# Side-chain substitutions in a nanobody against CFAP36

The target is cilia- and flagella-associated protein 36 (CFAP36) from the alga Tetraselmis, possibly just one domain of it. Its binding site is almost entirely helical, mixing hydrophobic side chains with many acidic ones.

Target sequence: MGLTEEQFQQVCEAFICDDSFSDSFETFAQENCDVFDSDSEEQKLEYTEVYKKFQELFDVKIAELLASKGVSTDDFYNACKEAVATGDSDREEFMKMLLAITDYDMFLTTMREEKLKKDREVAA

Starting nanobody sequence: QVQLVETGGGLVQAGGSLRLSCAASGNTDSIRITGWFRQAPGKQRELVAAIFSNGAANYADSVKGRFTISRDNTKGSVYLQMNSLKPEDTAVYYCAAVAIEPGGRVRTYWGRGTQVTVSS

Predicted starting complex, target first:
Amino acid sequence: MGLTEEQFQQVCEAFICDDSFSDSFETFAQENCDVFDSDSEEQKLEYTEVYKKFQELFDVKIAELLASKGVSTDDFYNACKEAVATGDSDREEFMKMLLAITDYDMFLTTMREEKLKKDREVAA
Amino acid sequence: QVQLVETGGGLVQAGGSLRLSCAASGNTDSIRITGWFRQAPGKQRELVAAIFSNGAANYADSVKGRFTISRDNTKGSVYLQMNSLKPEDTAVYYCAAVAIEPGGRVRTYWGRGTQVTVSS
């Protein structure tokens, strides 16, 4: 049956207002950044394991946000995939934003920046 | 960092119109969604309308057909044209923007709000 316009509008409301989303990711980075090395091009196996944990956290947070508006995860993602197939729309842009948040290169950059921040605090 | 400033609020009689403006400054290229929220006394803040970076928009059912959100890409300002205003539209209106900043950080920025009062 998909996702109504009102349901999607309410998901947007929740996402814009939800400070806990950003807070959870910041806490995650603080707790997991130690294995990341900003001075090496080496792609360690540990990076993949931490990325899997990040994806699990993201999946939990999105499911909680959707549930707060009575929206199933399957219905939401199916509606967004359909919107991408049909062209430019608010649902398509929302999905593009979610993909950008969970992009591996963005994740890696976030972890390395948190590690550098942590190292500066220790050196000071 | 993004700063948002709302203008255009005021007192208007029922049936009238107002145009709210949200001026953004700072790292505005990172903004993916801009929305107008409103909060009436004793009520929860609610999203009235949102506009995405591609220009697509959505609206709360209570304002469809009366309100239009738009963006001036030259100035980077976002507007809320409010027509056929009702006393029920009385609230403080807030501009909010969601940005994805360097390092993949997601942040929401809020303006201070502008009062809209609709009298009968």
């Amino acid at each position: 049956m998909g996702l109504t316009e009102e349901q999607f509008q309410q998901v947007c409301e929740a996402f814009i207002c939800d400070d806990s989303f950003s807070d959870s990711f910041e806490t995650f980075a603080q707790e997991n950044c130690d294995v990341f090395d900003s001075d090496s091009e080496e792609q360690k196996l540990e990076y993949t394991e931490v990325y899997k944990k990040f994806q699990e956290l993201f999946d939990v947070k999105i499911a909680e946000l959707l549930a707060s508006k009575g929206v199933s995860t399957d219905d939401f993602y199916n509606a967004c995939k359909e919107a991408v197939a049909t062209g430019d729309s608010d649902r398509e842009e929302f999905m593009k934003m979610l993909l950008a948040i969970t992009d591996y290169d963005m994740f890696l950059t976030t972890m390395r920046e948190e590690k550098l921040k942590k190292d500066r605090e220790v050196a000071a | 960092q993004v700063q948002l400033v709302e203008t255009g609020g005021g007192l208007v009689q029922a049936g009238g119109s107002l145009r709210l403006s949200c001026a953004a400054s700072g790292n505005t290229d990172s903004i993916r969604i801009t929305g107008w929220f409103r909060q009436a006394p004793g009520k929860q803040r609610e999203l009235v309308a949102a506009i995405f970076s591609n220009g697509a928009a959505n609206y709360a059912d209570s304002v469809k057909g009366r309100f239009t959100i738009s963006r001036d890409n030259t100035k980077g300002s976002v507007y809320l044209q409010m027509n056929s205003l009702k006393p029920e539209d009385t609230a403080v209106y807030y501009c909010a923007a969601v940005a994805i900043e360097p390092g993949g950080r997601v942040r929401t920025y809020w303006g201070r709000g502008t009062q809209v009062t609709v009298s009968s």

The binder has 120 residues, including the loops CDR1, CDR2 and CDR3. Numbering runs sequentially along each chain, with no antibody scheme. All structures and outcomes here are predictions, with no binding experiments behind them.

Each mutant is built on and compared with the baseline, the best design so far. Its substitutions carry forward only if it becomes the new baseline.

Mutant 1. The binder bearing G104R is predicted to fall far short of the baseline. In CDR3, G104 only grazes target M106 and T110, and the arginine variant cannot be placed reliably. A long, charged side chain probably suits this largely hydrophobic patch poorly.

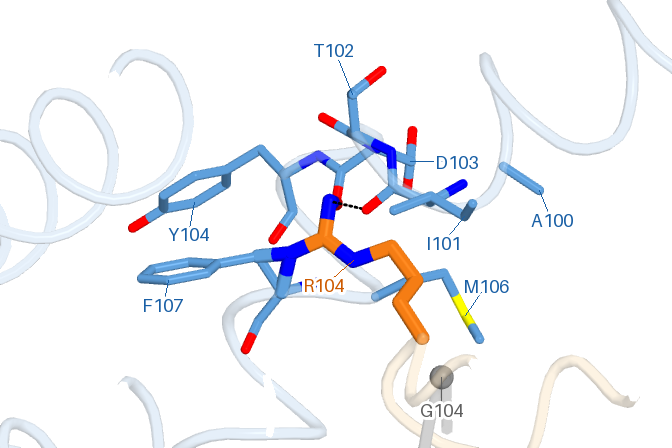
G104R beside target I101, M106 and F107, with the old side chain gray, the new one orange and target residues blue. Throughout, dashed lines are the polar contacts of just the one model drawn; the text counts only contacts that most of the models share.

Mutant 2. Applied together, N58F, I100W and T108F strongly disfavor predicted binding. In the baseline, CDR2 residue N58 hydrogen-bonds to target D90. In CDR3, I100 rests against target M97 and I101, and T108 hydrogen-bonds to the backbone of target I16. The aromatics remove those polar groups and add bulk, but no dependable pose emerges, and no single substitution can be blamed.

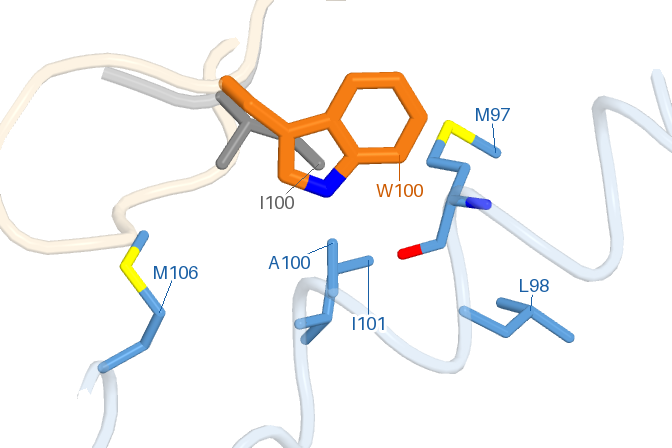
I100W, overlaid on the earlier pose, near target M97, I101 and M106.

Mutant 3. The modelled interaction of the V98I variant loses much of the baseline's strength. V98 in CDR3 lies against target I16, whereas the mutant has no trustworthy binding geometry. Isoleucine is also hydrophobic and only one carbon larger, which suggests there is little spare room here.

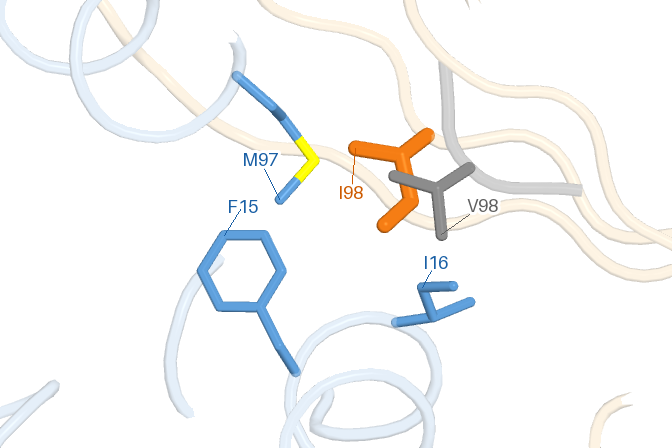
V98I with target F15, I16 and M97.

Mutant 4. With N58H, Y59Q and G104L, predicted affinity is roughly maintained. H58 trades the hydrogen bond to target D90 for one to Q9 and reaches target F8, while Q59 gives up tyrosine's faint contact with target Q9. L104 settles against target F25, F54, M106, F107 and T110. Elsewhere, binder L47 loses target I16, and binder F52 loses target F8 and C12. Gains and losses may cancel, and the baseline stays.

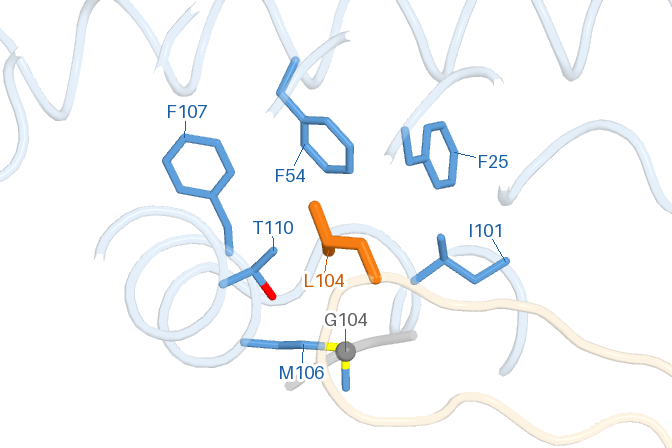
G104L among target F25, F54, M106, F107 and T110.

Mutant 5. For the variant with F52Y, A56T and A57L, we'd expect much weaker binding than the baseline's. In CDR2, F52 sits among target F8, C12, D90, E93 and F94, A56 lies against target S89 and D90, and A57 skims that same aspartate. Enlarging all three may crowd this surface, though there is no reliable pose to confirm it.

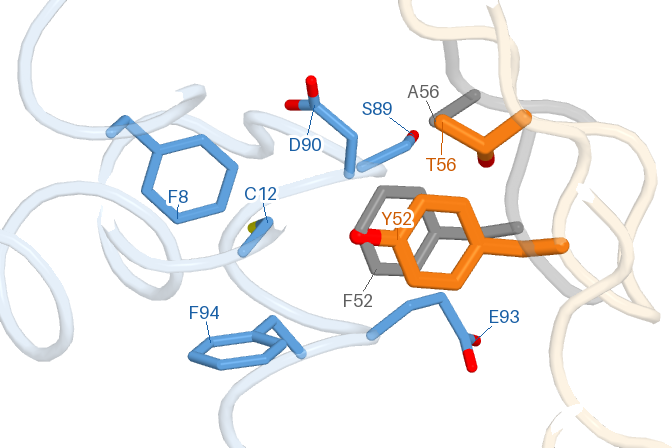
F52Y and A56T near target F8, S89, D90, E93 and F94.

Mutant 6. In silico, N58Y should sharply lower affinity. N58 contacts target Q9 and hydrogen-bonds to target D90, but with tyrosine the binder's placement is uncertain. Histidine also gives up the D90 bond in mutant 4 without a net penalty, so the larger ring may be the problem, although the other substitutions there cloud the comparison.

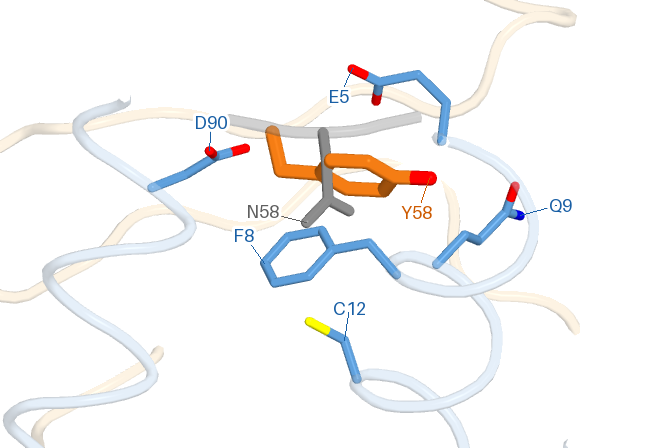
N58Y with target F8, Q9 and D90.

Mutant 7. The binder bearing F52Y alone is predicted to underperform the baseline. Y52 retains target F8, D90, E93 and F94 but loses C12, and binder N58 loses both its contact with target Q9 and its hydrogen bond to target D90. The added hydroxyl seems to disturb the fit of neighboring CDR2 residues too.

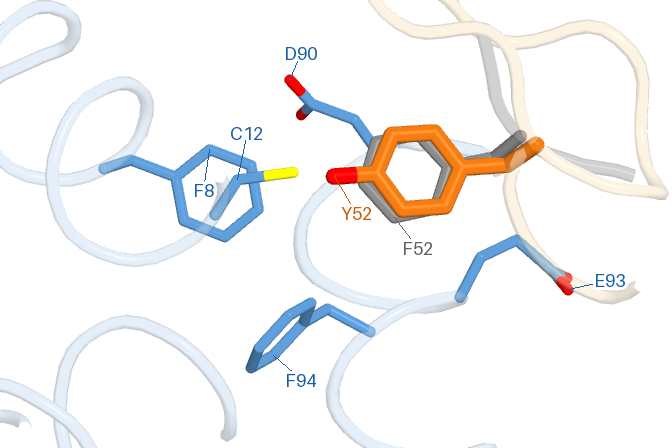
F52Y among target F8, C12, D90, E93 and F94.

Mutant 8. Applied to the baseline, F52Y, Y59W and G103R heavily disfavor modelled binding. Beforehand, Y59 brushes target Q9 and the backbone of G103 hydrogen-bonds to target T110; afterward, no clear pose is found. Since F52Y alone costs less, one or both of the other bulky replacements probably add to the damage.

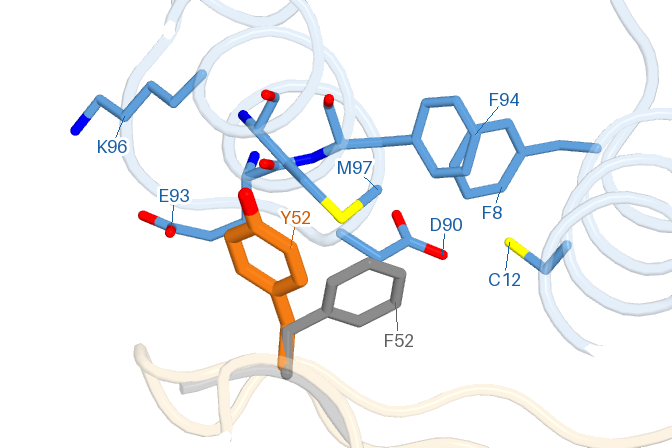
F52Y, overlaid on the earlier pose, near target F8, C12, F94 and M97.

Mutant 9. The computed interaction of the F52L variant is far weaker than the baseline's. Leucine keeps the position hydrophobic, yet the complex cannot be modelled with confidence. A smaller, branched side chain presumably cannot replace the flat ring against target F8 and F94.

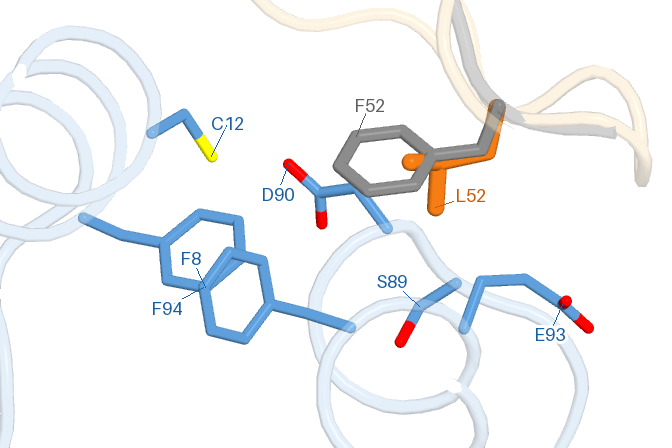
F52L, overlaid on the earlier pose, near target F8, E93 and F94.

Mutant 10. With F52D, V98F and P102R, predicted affidence falls steeply, and no convincing pose remains. D52 would put a negative charge where the ring meets target D90 and E93, and F98 enlarges a position beside target I16 that already resists isoleucine. P102 in CDR3 only grazes target E113, and the effect of arginine there cannot be separated from the rest.

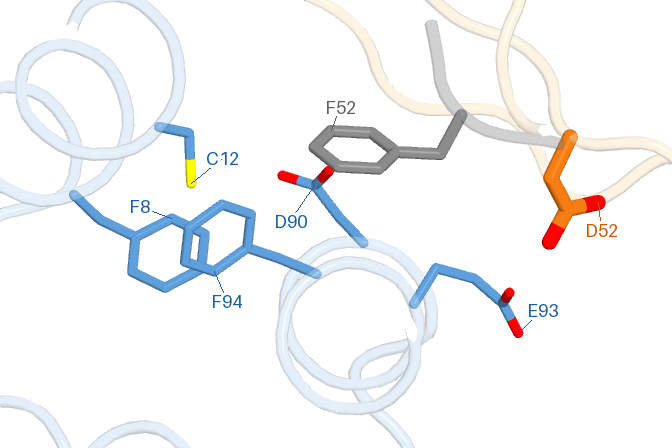
F52D with target F8, D90, E93 and F94.

Mutant 11. For the T108L variant, we'd expect binding far below the baseline's. T108 both rests on target I16 and hydrogen-bonds to its backbone. The leucine variant has no dependable pose, and either its extra size or its missing hydroxyl could be responsible.

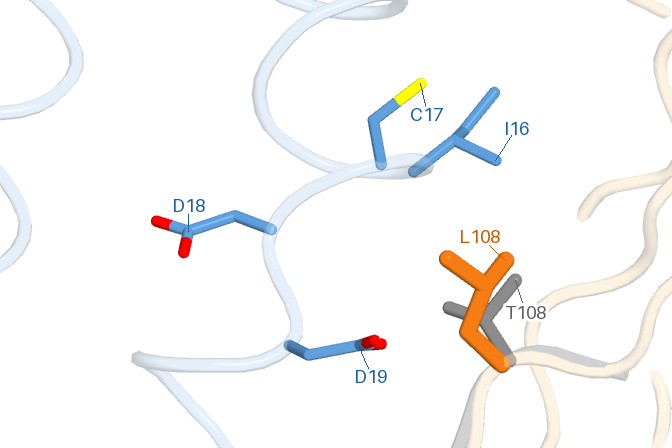
T108L, overlaid on the earlier pose, near target I16, C17 and D18.

Mutant 12. In silico, T108V should greatly reduce affinity. Valine nearly matches threonine in shape but cannot make its side-chain hydrogen bond to the backbone of target I16, and the binder's placement is again unresolved. This comparison points to the hydroxyl as the feature that both valine and leucine lack.

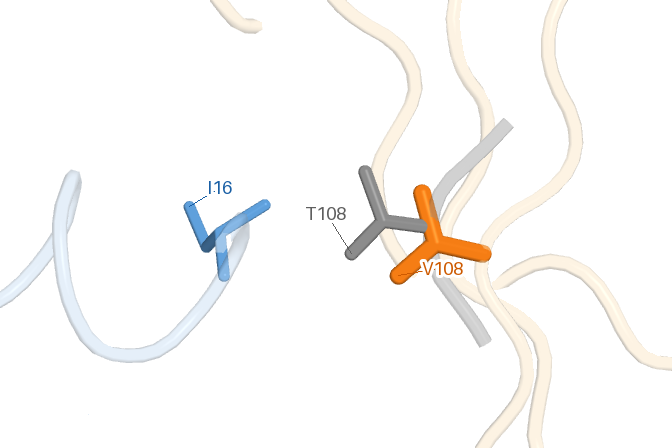
T108V beside target I16.

Mutant 13. The binder bearing N54S is predicted to perform much like the baseline. In CDR2, serine touches target E93 as asparagine does. Binder R105 gains a salt bridge to target E26, while binder F37 loses target E13 and binder F52 loses target F8 and C12. These shifts appear to balance, and the baseline is unchanged.

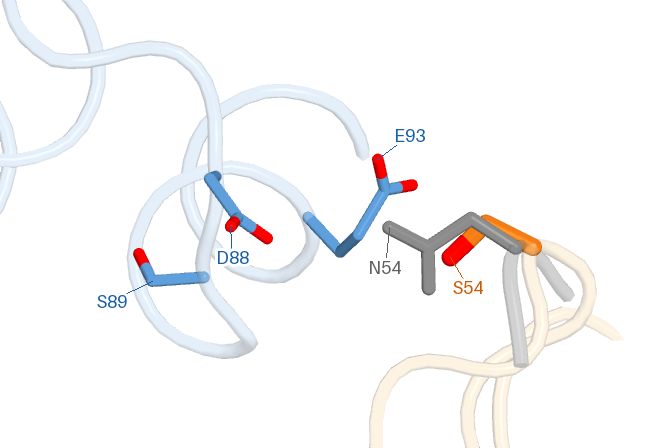
N54S with target D88, S89 and E93.

Mutant 14. With N54S, P102L and G104N, predicted affinity increases. S54 still touches target E93, and L102 swaps a faint contact with target E113 for one with T110. Unlike glycine, N104 nestles against target I101 and M106 and hydrogen-bonds to target T110 and the I101 backbone. Binder R105 also gains target T110, while the losses of mutant 13 recur. Since N54S alone is neutral, the CDR3 pair is the likelier source of the gain, though neither is tested alone. All three carry forward into the new baseline.

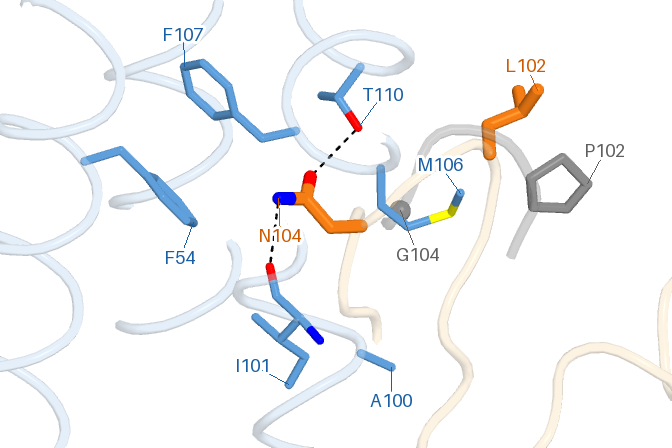
G104N and P102L near target I101, M106, F107 and T110.

Mutant 15. Applied to this baseline, Y59N, N104K and R107K strongly disfavor predicted binding. Positions 59 and 107 touch the target only lightly before and after, but K104 loses asparagine's hydrogen bonds and packing and merely skims target S22. The binder shifts, breaking hydrogen bonds from its L47 backbone to target Q9 and from its N58 to target D90, and parting its V98 from target F15. As with G104R, a long cation at 104 is a plausible cause, although it is not isolated here. The baseline stands.

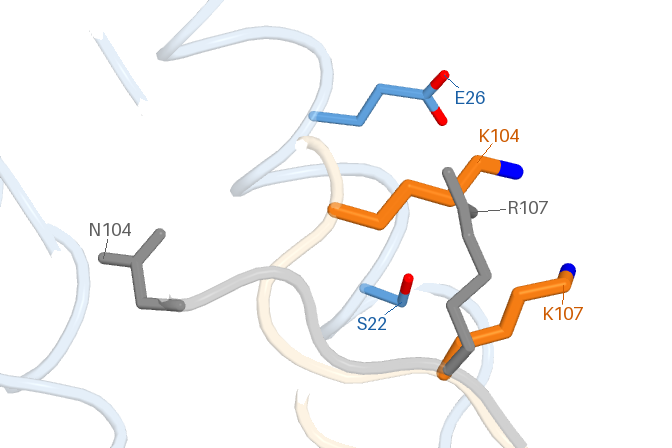
N104K and R107K near target S22 and E26, with the old binder overlaid on the new pose.

Mutant 16. The modelled interaction of the N104P variant gains strength over the baseline. Proline gives up asparagine's hydrogen bonds and fits against target F25, F54, F107 and T110. Nearby, binder I100, L102 and R105 gain packing with target M97, T110 and F25, respectively. The compact nonpolar ring probably suits this aromatic patch and may also stiffen CDR3. The substitution is kept.

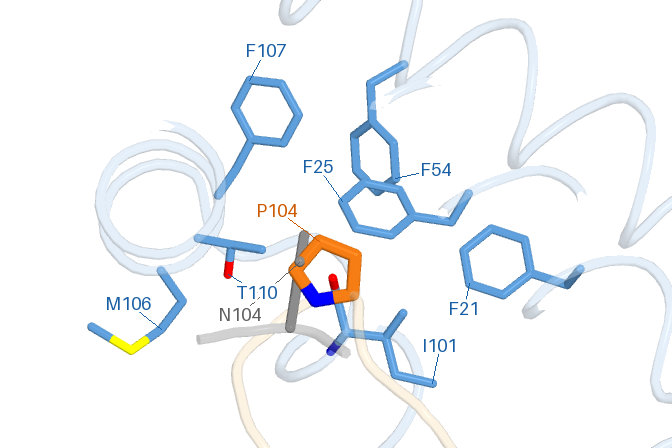
N104P among target F25, F54, F107 and T110.

The best design overall is mutant 16, which differs from the start by N54S, P102L and G104P. It is predicted to bind far better than the starting nanobody, and its interface is modelled with confidence.

Final sequence: QVQLVETGGGLVQAGGSLRLSCAASGNTDSIRITGWFRQAPGKQRELVAAIFSSGAANYADSVKGRFTISRDNTKGSVYLQMNSLKPEDTAVYYCAAVAIELGPRVRTYWGRGTQVTVSS

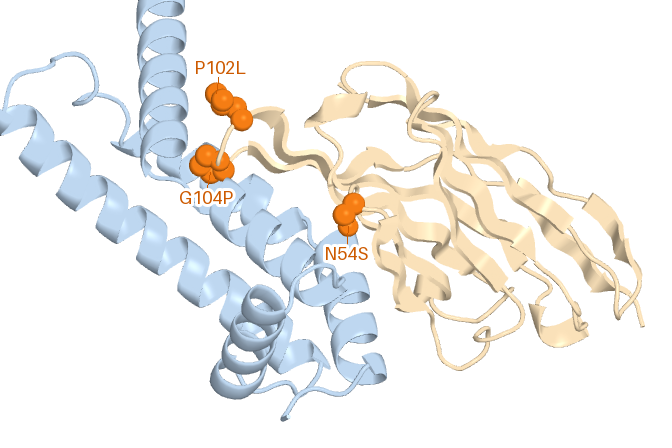
The final complex, with the target pale blue, the binder pale orange and the side chains changed by N54S, P102L and G104P as orange spheres.

Against this target, the predictions favor a CDR3 that fits closely onto the hydrophobic surface around target F25, F54 and F107. Binder position 104 does best with a compact, uncharged residue, proline above the others tried. Around it, binder I100 and V106 cover target I101, L102 meets target T109 and T110, and the arginines at 105 and 107 pair with target E26, with R105 also reaching target E114.

Elsewhere, the predictions favor keeping the binder's phenylalanine at 52 against target F94, asparagine at 58 facing target D90, valine at 98 against target I16, and threonine at 108 for its hydroxyl. Position 54 accepts asparagine or serine. Binder framework residues F37, L47 and W110 line the target helix from Q9 to C17, though they remain untested. The changes to avoid are long positive side chains at 104, extra bulk at 98, large aromatics at 58, nonpolar residues at 108, and even conservative replacements of binder F52.